Researcher: The target is a DUF4326 domain-containing protein from Caudoviricetes: MLPFAPKTRVVSMRNGNKDYDVRIDRETKWGNKFYMTHESVAERDRVCDEHEIDLWLKIYDGEIRIGHLLELYGKRLGCWCSPKRCHGDALARAAEWAYNANCKWERIKATYRKRRRAAAKANRQKDGKKVSRKKPITKSR

The starting minibinder has 63 residues: NDDEMAEMIKRKIQKASLEQQKKALKKFKDRDAKRKKKGLDADESDKLVDTLQKVVDKEIAKQ

The predicted pose of the binder on its target:
Amino acid sequence: MLPFAPKTRVVSMRNGNKDYDVRIDRETKWGNKFYMTHESVAERDRVCDEHEIDLWLKIYDGEIRIGHLLELYGKRLGCWCSPKRCHGDALARAAEWAYNANCKWERIKATYRKRRRAAAKANRQKDGKKVSRKKPITKSR
Amino acid sequence: NDDEMAEMIKRKIQKASLEQQKKALKKFKDRDAKRKKKGLDADESDKLVDTLQKVVDKEIAKQ
């Protein structure tokens, strides 16, 4: 599905830029709900950190699912804050994590299917041996 | 997957300020209490809360 996906990244929507794939501003469900009390680097860092912790709590609770994060994977995330630090950086990291988690899950499913196929094959061979043994033994007539 | 997610959460919170660590711990404690009130399994949540409590305690000891 994504053989040449570029890294998930934040791009600016300022100056009429439409070269983004998904909006992550406050008009969307991806917006940062934590507001700065004043404009400063320290306040920007605070609200971005609070957003990231809240994001991971929601992922842990299942409120935000891996499938929802995959919608962001490999996409340009439009916001108004770039190039200043914004919550979009945490969303990008979560999307990259979700891709890796999905790949790991697919490997686990493949291993489980191998074990089921091996068990089914072993049972089929055992049933075949039982049928063969019954045939030569039961000449009681 | 829960163990891997819990480790990542721990690492993010370890890098945060003590004040942010306390807020995160409170949020995870509230979630844990909510699960127990609903009668849901809370064993993994308890482990995460214990882990985060240790992170906060260790940071307090540094200050």

Where do they meet?

Modeller: Mostly along a helical stretch of the target, where Trp56, Leu57, Ile59 and Tyr60 form a hydrophobic patch with Trp97. The binder covers it with Met5, Met8 and Ile9 from helix 1, Phe28 from helix 2 and Leu48 from helix 3. Around it, binder Lys12, Lys23, Lys27 and Arg31 form salt bridges with target Glu52, Glu50, Asp54 and Asp61, respectively. All the structures and binding effects we discuss come from computation, not measurement.

Researcher: Is the Ala16→Val candidate predicted to be a stronger binder, a weaker one, or unchanged?

Modeller: Stronger. Ala16, in the loop between the binder's first two helices, has no lasting contact with the target. Valine reaches target Asp49 and Ile53, and its branched hydrocarbon probably suits the isoleucine. Although binder Lys27 loses its salt bridge and its packing against target Leu57, this becomes the best design so far.

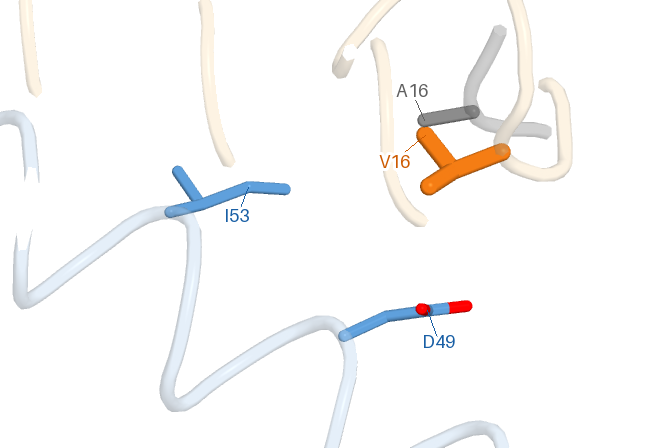
Ala16→Val beside target Asp49 and Ile53, with the old side chain gray, the new one orange and target residues blue. The close-ups each come from a single predicted structure, whose polar contacts are dashed; some don't hold up in repeat predictions, and the text doesn't count them.

Researcher: Is Leu48→Val better, worse or the same as the best design so far?

Modeller: Worse, by prediction. Either side chain rests against target Tyr60 from helix 3, but with valine, binder Ser45 meets that ring while Ile9 leaves it. Binder Met5 also loses target Ile59. The shorter side chain may make the helices settle less favorably, so Leu48 stays.

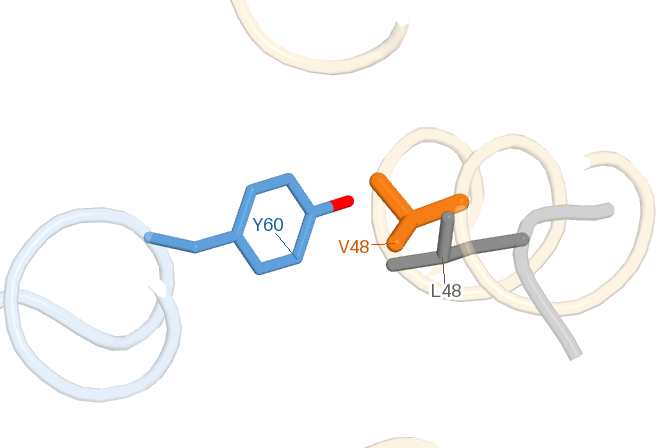
Leu48→Val beside target Tyr60.

Researcher: If we make Lys27→Arg, do we lose affinity?

Modeller: No, predicted affinity is about the same. Lys27, in helix 2, now only grazes target Phe34 and Leu57. Arginine lies against Leu57 and forms a salt bridge with target Asp54, but binder Ile9 loses target Tyr60. These effects may cancel, and the mutation is not carried forward.

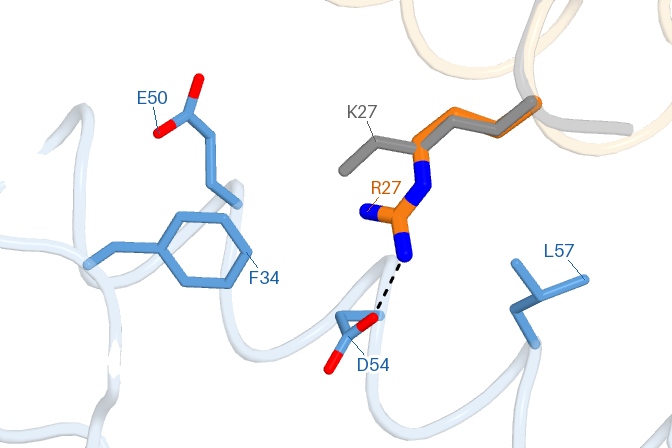
Lys27→Arg with target Phe34, Glu50, Asp54 and Leu57.

Researcher: For binding, is Glu44→Asp an improvement or a regression?

Modeller: Neither; it is modelled on par. Glu44, in helix 3, hydrogen-bonds through its backbone to target Tyr60, whereas aspartate hardly reaches that residue. Shortening the side chain while keeping its charge seems to matter little, and Glu44 remains.

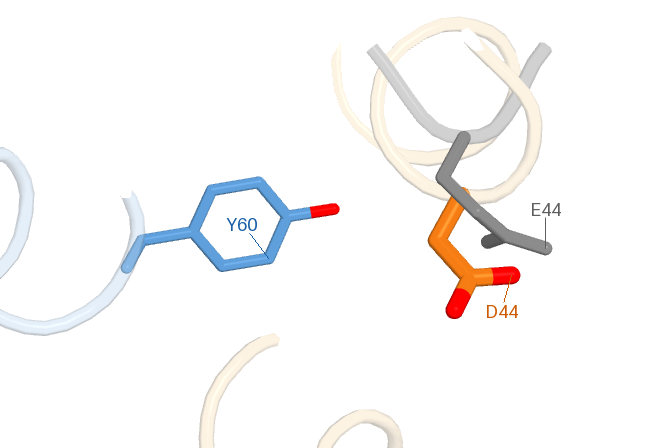
Glu44→Asp beside target Tyr60.

Researcher: Does Gln20→Lys make the binder less effective?

Modeller: Yes, far less effective in the prediction. Gln20, in helix 2, hydrogen-bonds to the backbone of target Arg46. The lysine candidate cannot be placed reliably on the target, so its contacts are unknown. Replacing a neutral amide with a positive charge near an arginine may be the problem. Gln20 stays.

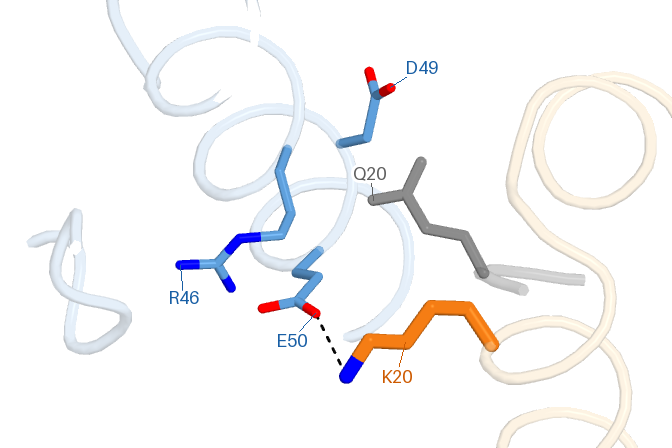
Gln20→Lys with target Arg46, Asp49 and Glu50.

Researcher: Does Val16→His compromise binding?

Modeller: Yes, it is predicted to. Histidine keeps the loop's contacts with target Asp49 and Ile53 and adds a hydrogen bond to Asp49. However, binder Lys12 loses its salt bridge to that aspartate. The larger, more polar ring may compete with the lysine and suit Ile53 less well, so valine is kept.

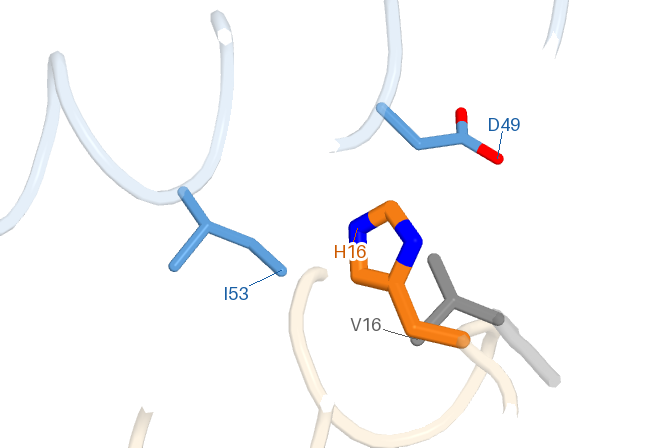
Val16→His beside target Asp49 and Ile53.

Researcher: Where does Phe28→Tyr belong: stronger, weaker or no change?

Modeller: Weaker, as computed. Both rings sit against target Leu57 from helix 2, so the contacts don't explain the difference. Partly burying the added hydroxyl could carry a cost, but that is a guess. Phe28 stays.

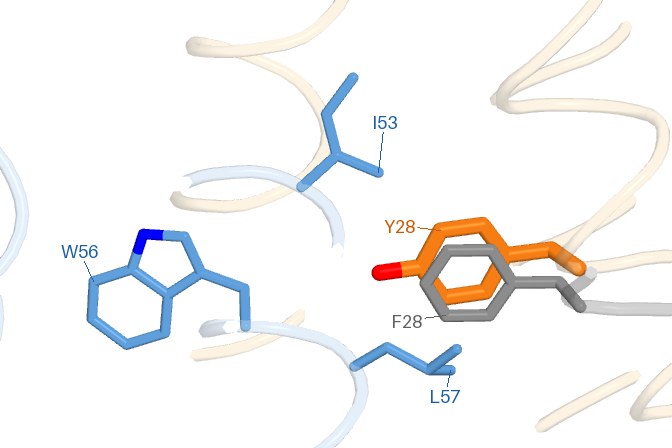
Phe28→Tyr with target Ile53, Trp56 and Leu57.

Researcher: Does Ile13→Val bind better, worse or the same?

Modeller: Better, according to the prediction. Ile13, in helix 1, presses against target Ile53, while valine, one carbon smaller, only brushes it in this candidate. A lighter contact doesn't itself explain a gain, though it might relieve crowding. Val13 joins Val16 in the best design so far.

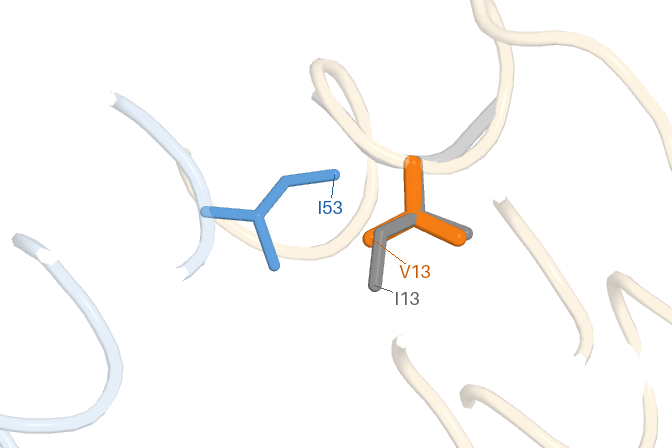
Ile13→Val beside target Ile53.

Researcher: Do we lose affinity with Val16→Gly?

Modeller: Yes, expected affinity falls sharply. Valine lies against target Asp49 and Ile53, and with glycine no trustworthy bound arrangement emerges. Glycine has no side chain to cover that surface, and its flexibility may also loosen the binder's loop. Val16 is retained.

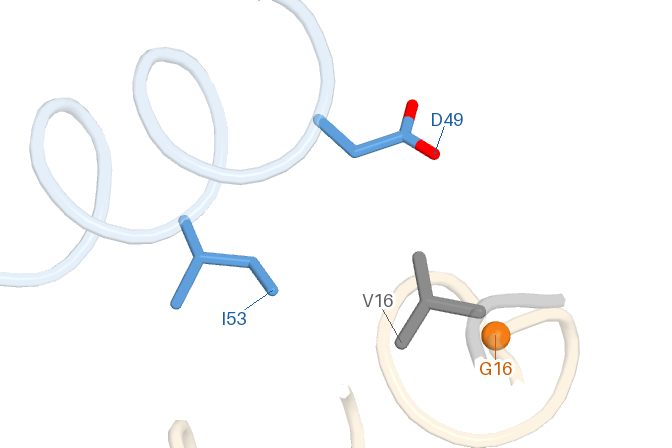
Val16→Gly beside target Asp49 and Ile53.

Researcher: Is Glu4→Gly an improvement or a regression over the best design so far?

Modeller: A predicted regression. Glu4, early in helix 1, forms a salt bridge with target Lys104, whereas glycine merely skims target Trp97. Binder Ile9 also loses target Tyr60, and binder Arg31 its bridge to target Glu63. Glycine tends to destabilize helices, which may account for these wider changes. Glu4 stays.

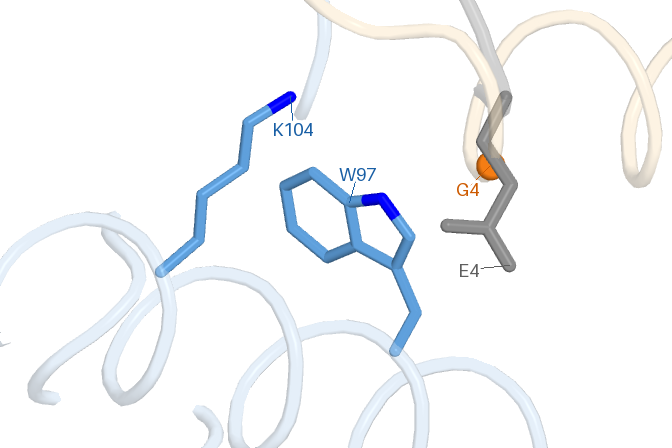
Glu4→Gly with target Trp97 and Lys104.

Researcher: Does Ile9→Asn leave the binder less effective?

Modeller: Yes, modelled binding is much poorer. Ile9 extends from helix 1 onto target Trp56 and Tyr60, in the middle of the hydrophobic patch. With asparagine, the binder's placement is uncertain. A polar amide is probably a poor substitute for hydrocarbon against those rings, and the mutation is dropped.

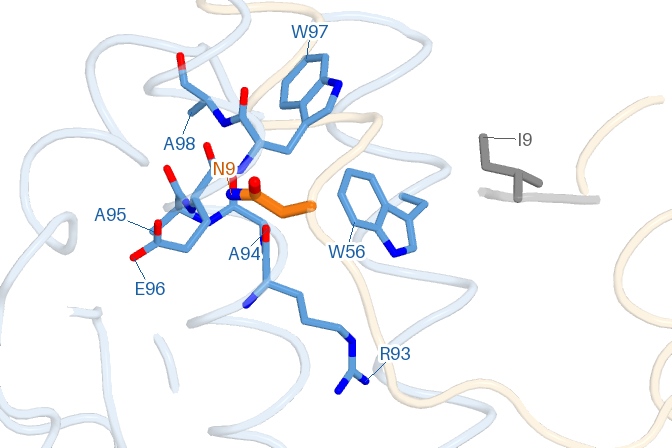
Ile9→Asn, with the variant laid onto the earlier design's pose, and target residues including Trp56, Arg93 and Trp97.

Researcher: Is binding compromised by Arg35→Tyr?

Modeller: Yes, in the prediction. Arg35, in helix 2, has only slight contact with target Asp61, and tyrosine has similarly faint contact with Asp61 and Tyr60. Nearby, binder Arg31 gains Tyr60 but loses its bridge to target Glu63, while binder Ile9 and Glu44 lose their hold on Tyr60. The cost may therefore be indirect. Arg35 stays.

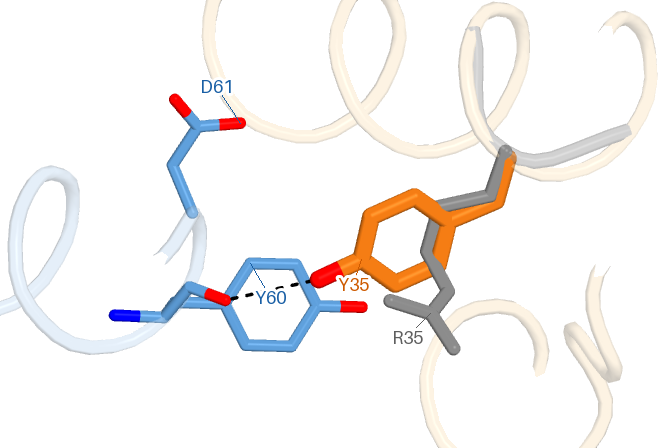
Arg35→Tyr near target Tyr60 and Asp61, with the old binder laid onto the new pose.

Researcher: With Val13 now in place, how would you sort Gln20→Lys: stronger, weaker or unchanged?

Modeller: Again predicted to be far weaker. Glutamine offers its hydrogen bond to the backbone of target Arg46, while lysine once more leaves no dependable picture of the complex. Val13 does not appear to make this position more tolerant, and glutamine remains.

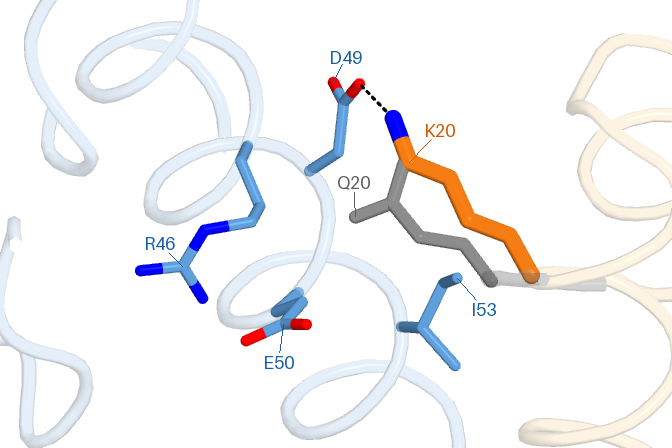
Gln20→Lys with target Arg46, Asp49, Glu50 and Ile53.

Researcher: Is Glu44→Lys better, worse or the same as the best design so far?

Modeller: Far better in computed binding. Lysine keeps the hydrogen bond from the binder's backbone to target Tyr60, adds one to the tyrosine's own backbone, and lies against that residue. Binder Ala6, Ile9 and Gln20 gain contact with target Tyr60, Leu57 and Glu50, respectively, though some contacts go, including binder Glu4's salt bridge.

Unlike glutamate or aspartate, lysine has a side chain that donates hydrogen bonds, and its positive charge probably suits this acidic part of the target. Lys44 is carried forward with both valines.

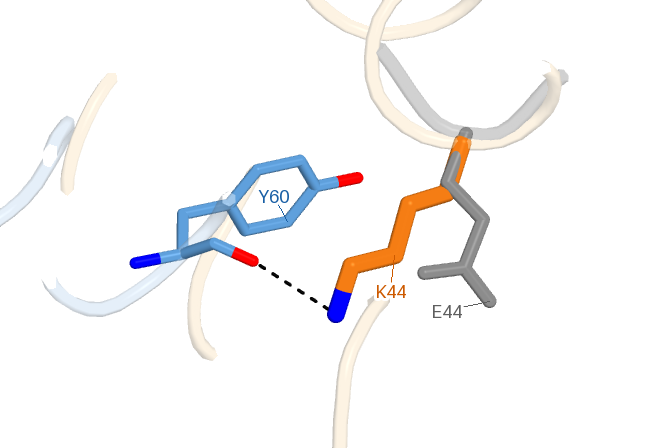
Glu44→Lys beside target Tyr60, with the old binder laid onto the new pose.

Researcher: Would Ile9→Val cost us affinity?

Modeller: Yes, predicted affinity drops steeply. Isoleucine now spans target Trp56, Leu57 and Tyr60, but valine reaches only Trp56. Taken with the asparagine candidate, this suggests that the position needs reach as well as hydrophobicity. Ile9 stays.

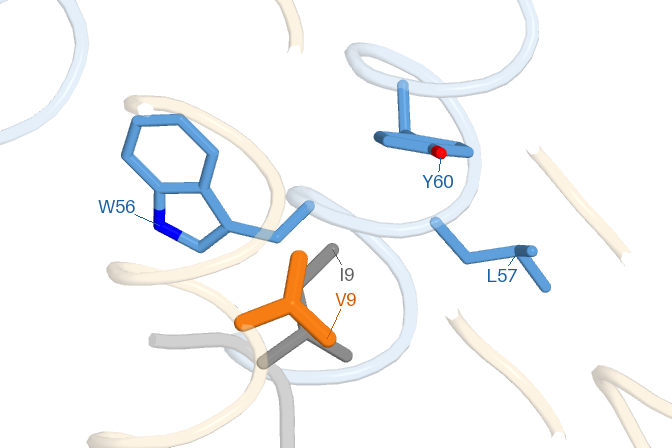
Ile9→Val with target Trp56, Leu57 and Tyr60.

Researcher: Does Lys12→His count as an improvement or a regression?

Modeller: A large regression in modelled binding. Lys12, in helix 1, lies along target Trp56 and Glu52 and pairs its charge with the glutamate. Histidine hydrogen-bonds to Glu52 and the backbone of target Asp49, and meets Ile53, but the salt bridge and Trp56 contact disappear. The binder shifts, and its Ile9 leaves target Leu57 and Tyr60. Lysine's length and charge seem to help seat the helix, so it is kept.

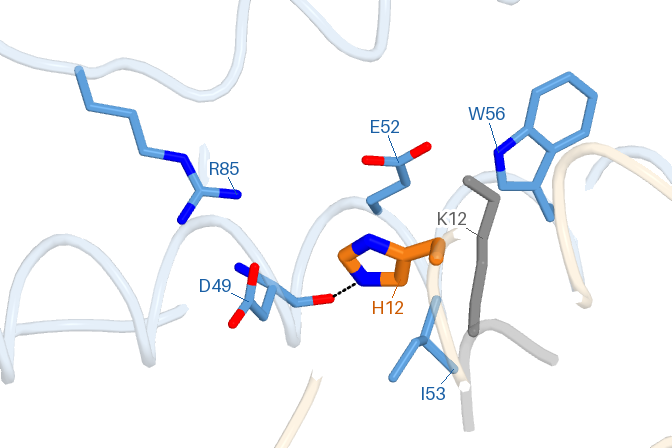
Lys12→His with target Asp49, Glu52, Ile53, Trp56 and Arg85.

Researcher: Is the binder less effective with Ala6→Met?

Modeller: Yes, it is expected to be. Ala6, in helix 1, sits against target Tyr60. Methionine, despite its size, makes only glancing contact there, and binder Ile9 loses target Leu57. There may be too little room for a long side chain. Ala6 stays.

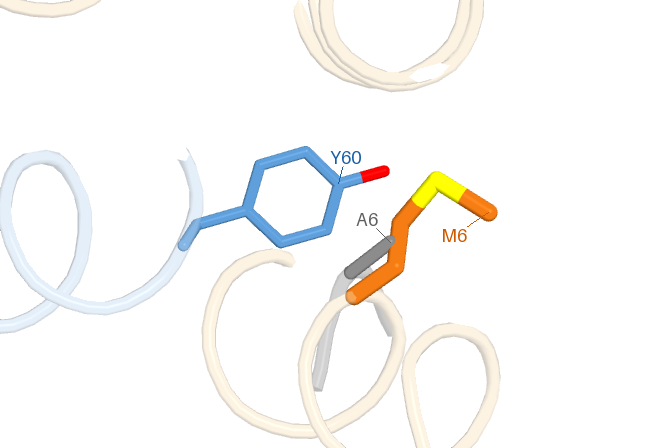
Ala6→Met beside target Tyr60.

Researcher: Does Gln20→Trp compromise binding relative to the best design so far?

Modeller: Yes, severely, by prediction. Glutamine now rests against target Arg46 and Glu50. Tryptophan does too, but binder Lys23 loses its salt bridge to Glu50. The bulky ring may disrupt that pairing, and since lysine also fares badly here, a modest, neutral polar side chain seems preferred. Gln20 remains.

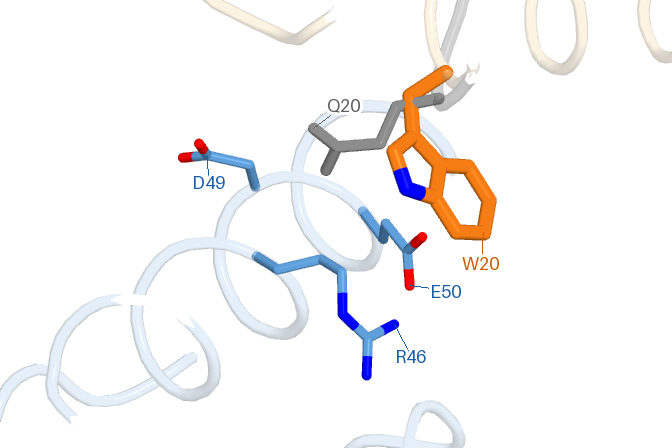
Gln20→Trp with target Arg46, Asp49 and Glu50.

Researcher: Which bin takes Lys23→Ala: stronger binder, weaker binder or no change?

Modeller: Weaker binder, as modelled. Lys23, in helix 2, forms a salt bridge with target Glu50 while sitting near the positive charge of target Arg46. Alanine makes no persistent contact. The bridge apparently outweighs any repulsion, so Lys23 stays.

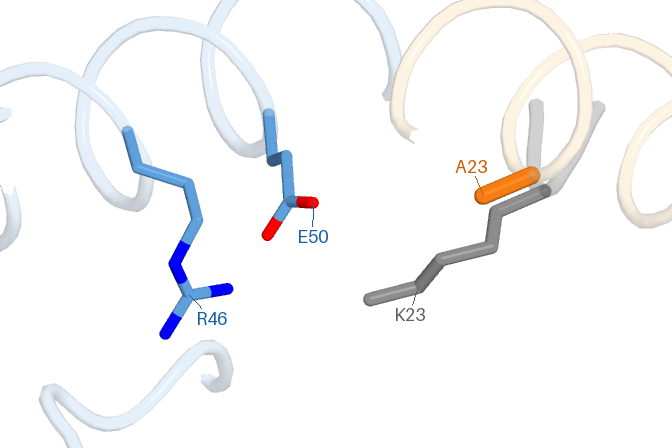
Lys23→Ala with target Arg46 and Glu50.

Researcher: Which design is best overall?

Modeller: The one with Ile13→Val + Ala16→Val + Glu44→Lys. It is predicted to bind far better than the start, and its interface is modelled with confidence. Its sequence is: NDDEMAEMIKRKVQKVSLEQQKKALKKFKDRDAKRKKKGLDADKSDKLVDTLQKVVDKEIAKQ

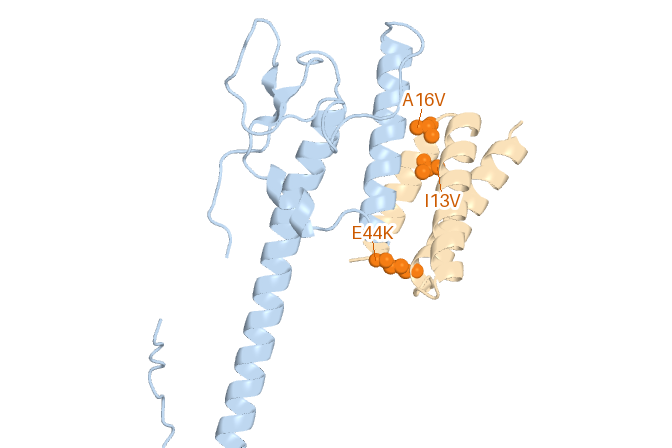
The whole final complex, with the target pale blue, the binder pale orange and the side chains of Val13, Val16 and Lys44 as orange spheres.

Researcher: What does this target want from a binder?

Modeller: The predictions favor closely fitted hydrophobic side chains over target Ile53, Trp56, Leu57 and Tyr60. On the binder, that means isoleucine at 9, leucine at 48, phenylalanine at 28, a small alanine at 6, and valines at 13 and 16. Binder Met5 and Met8 also cover the patch, though no candidate tests them.

Around the patch, they favor long, positive side chains: binder Lys12 for target Glu52, Lys23 for target Glu50, and Lys44 for the backbone of target Tyr60. Binder position 27 accepts lysine or arginine, while position 20 does best with neutral glutamine.

They argue against glycine at binder positions 4 and 16, histidine at 12 and 16, tyrosine at 28 and 35, added bulk at 6 and 20, and positive charge at 20. Shortening a side chain depends on where it sits: valine improves predicted binding at 13, but weakens it at 48 and greatly weakens it at 9.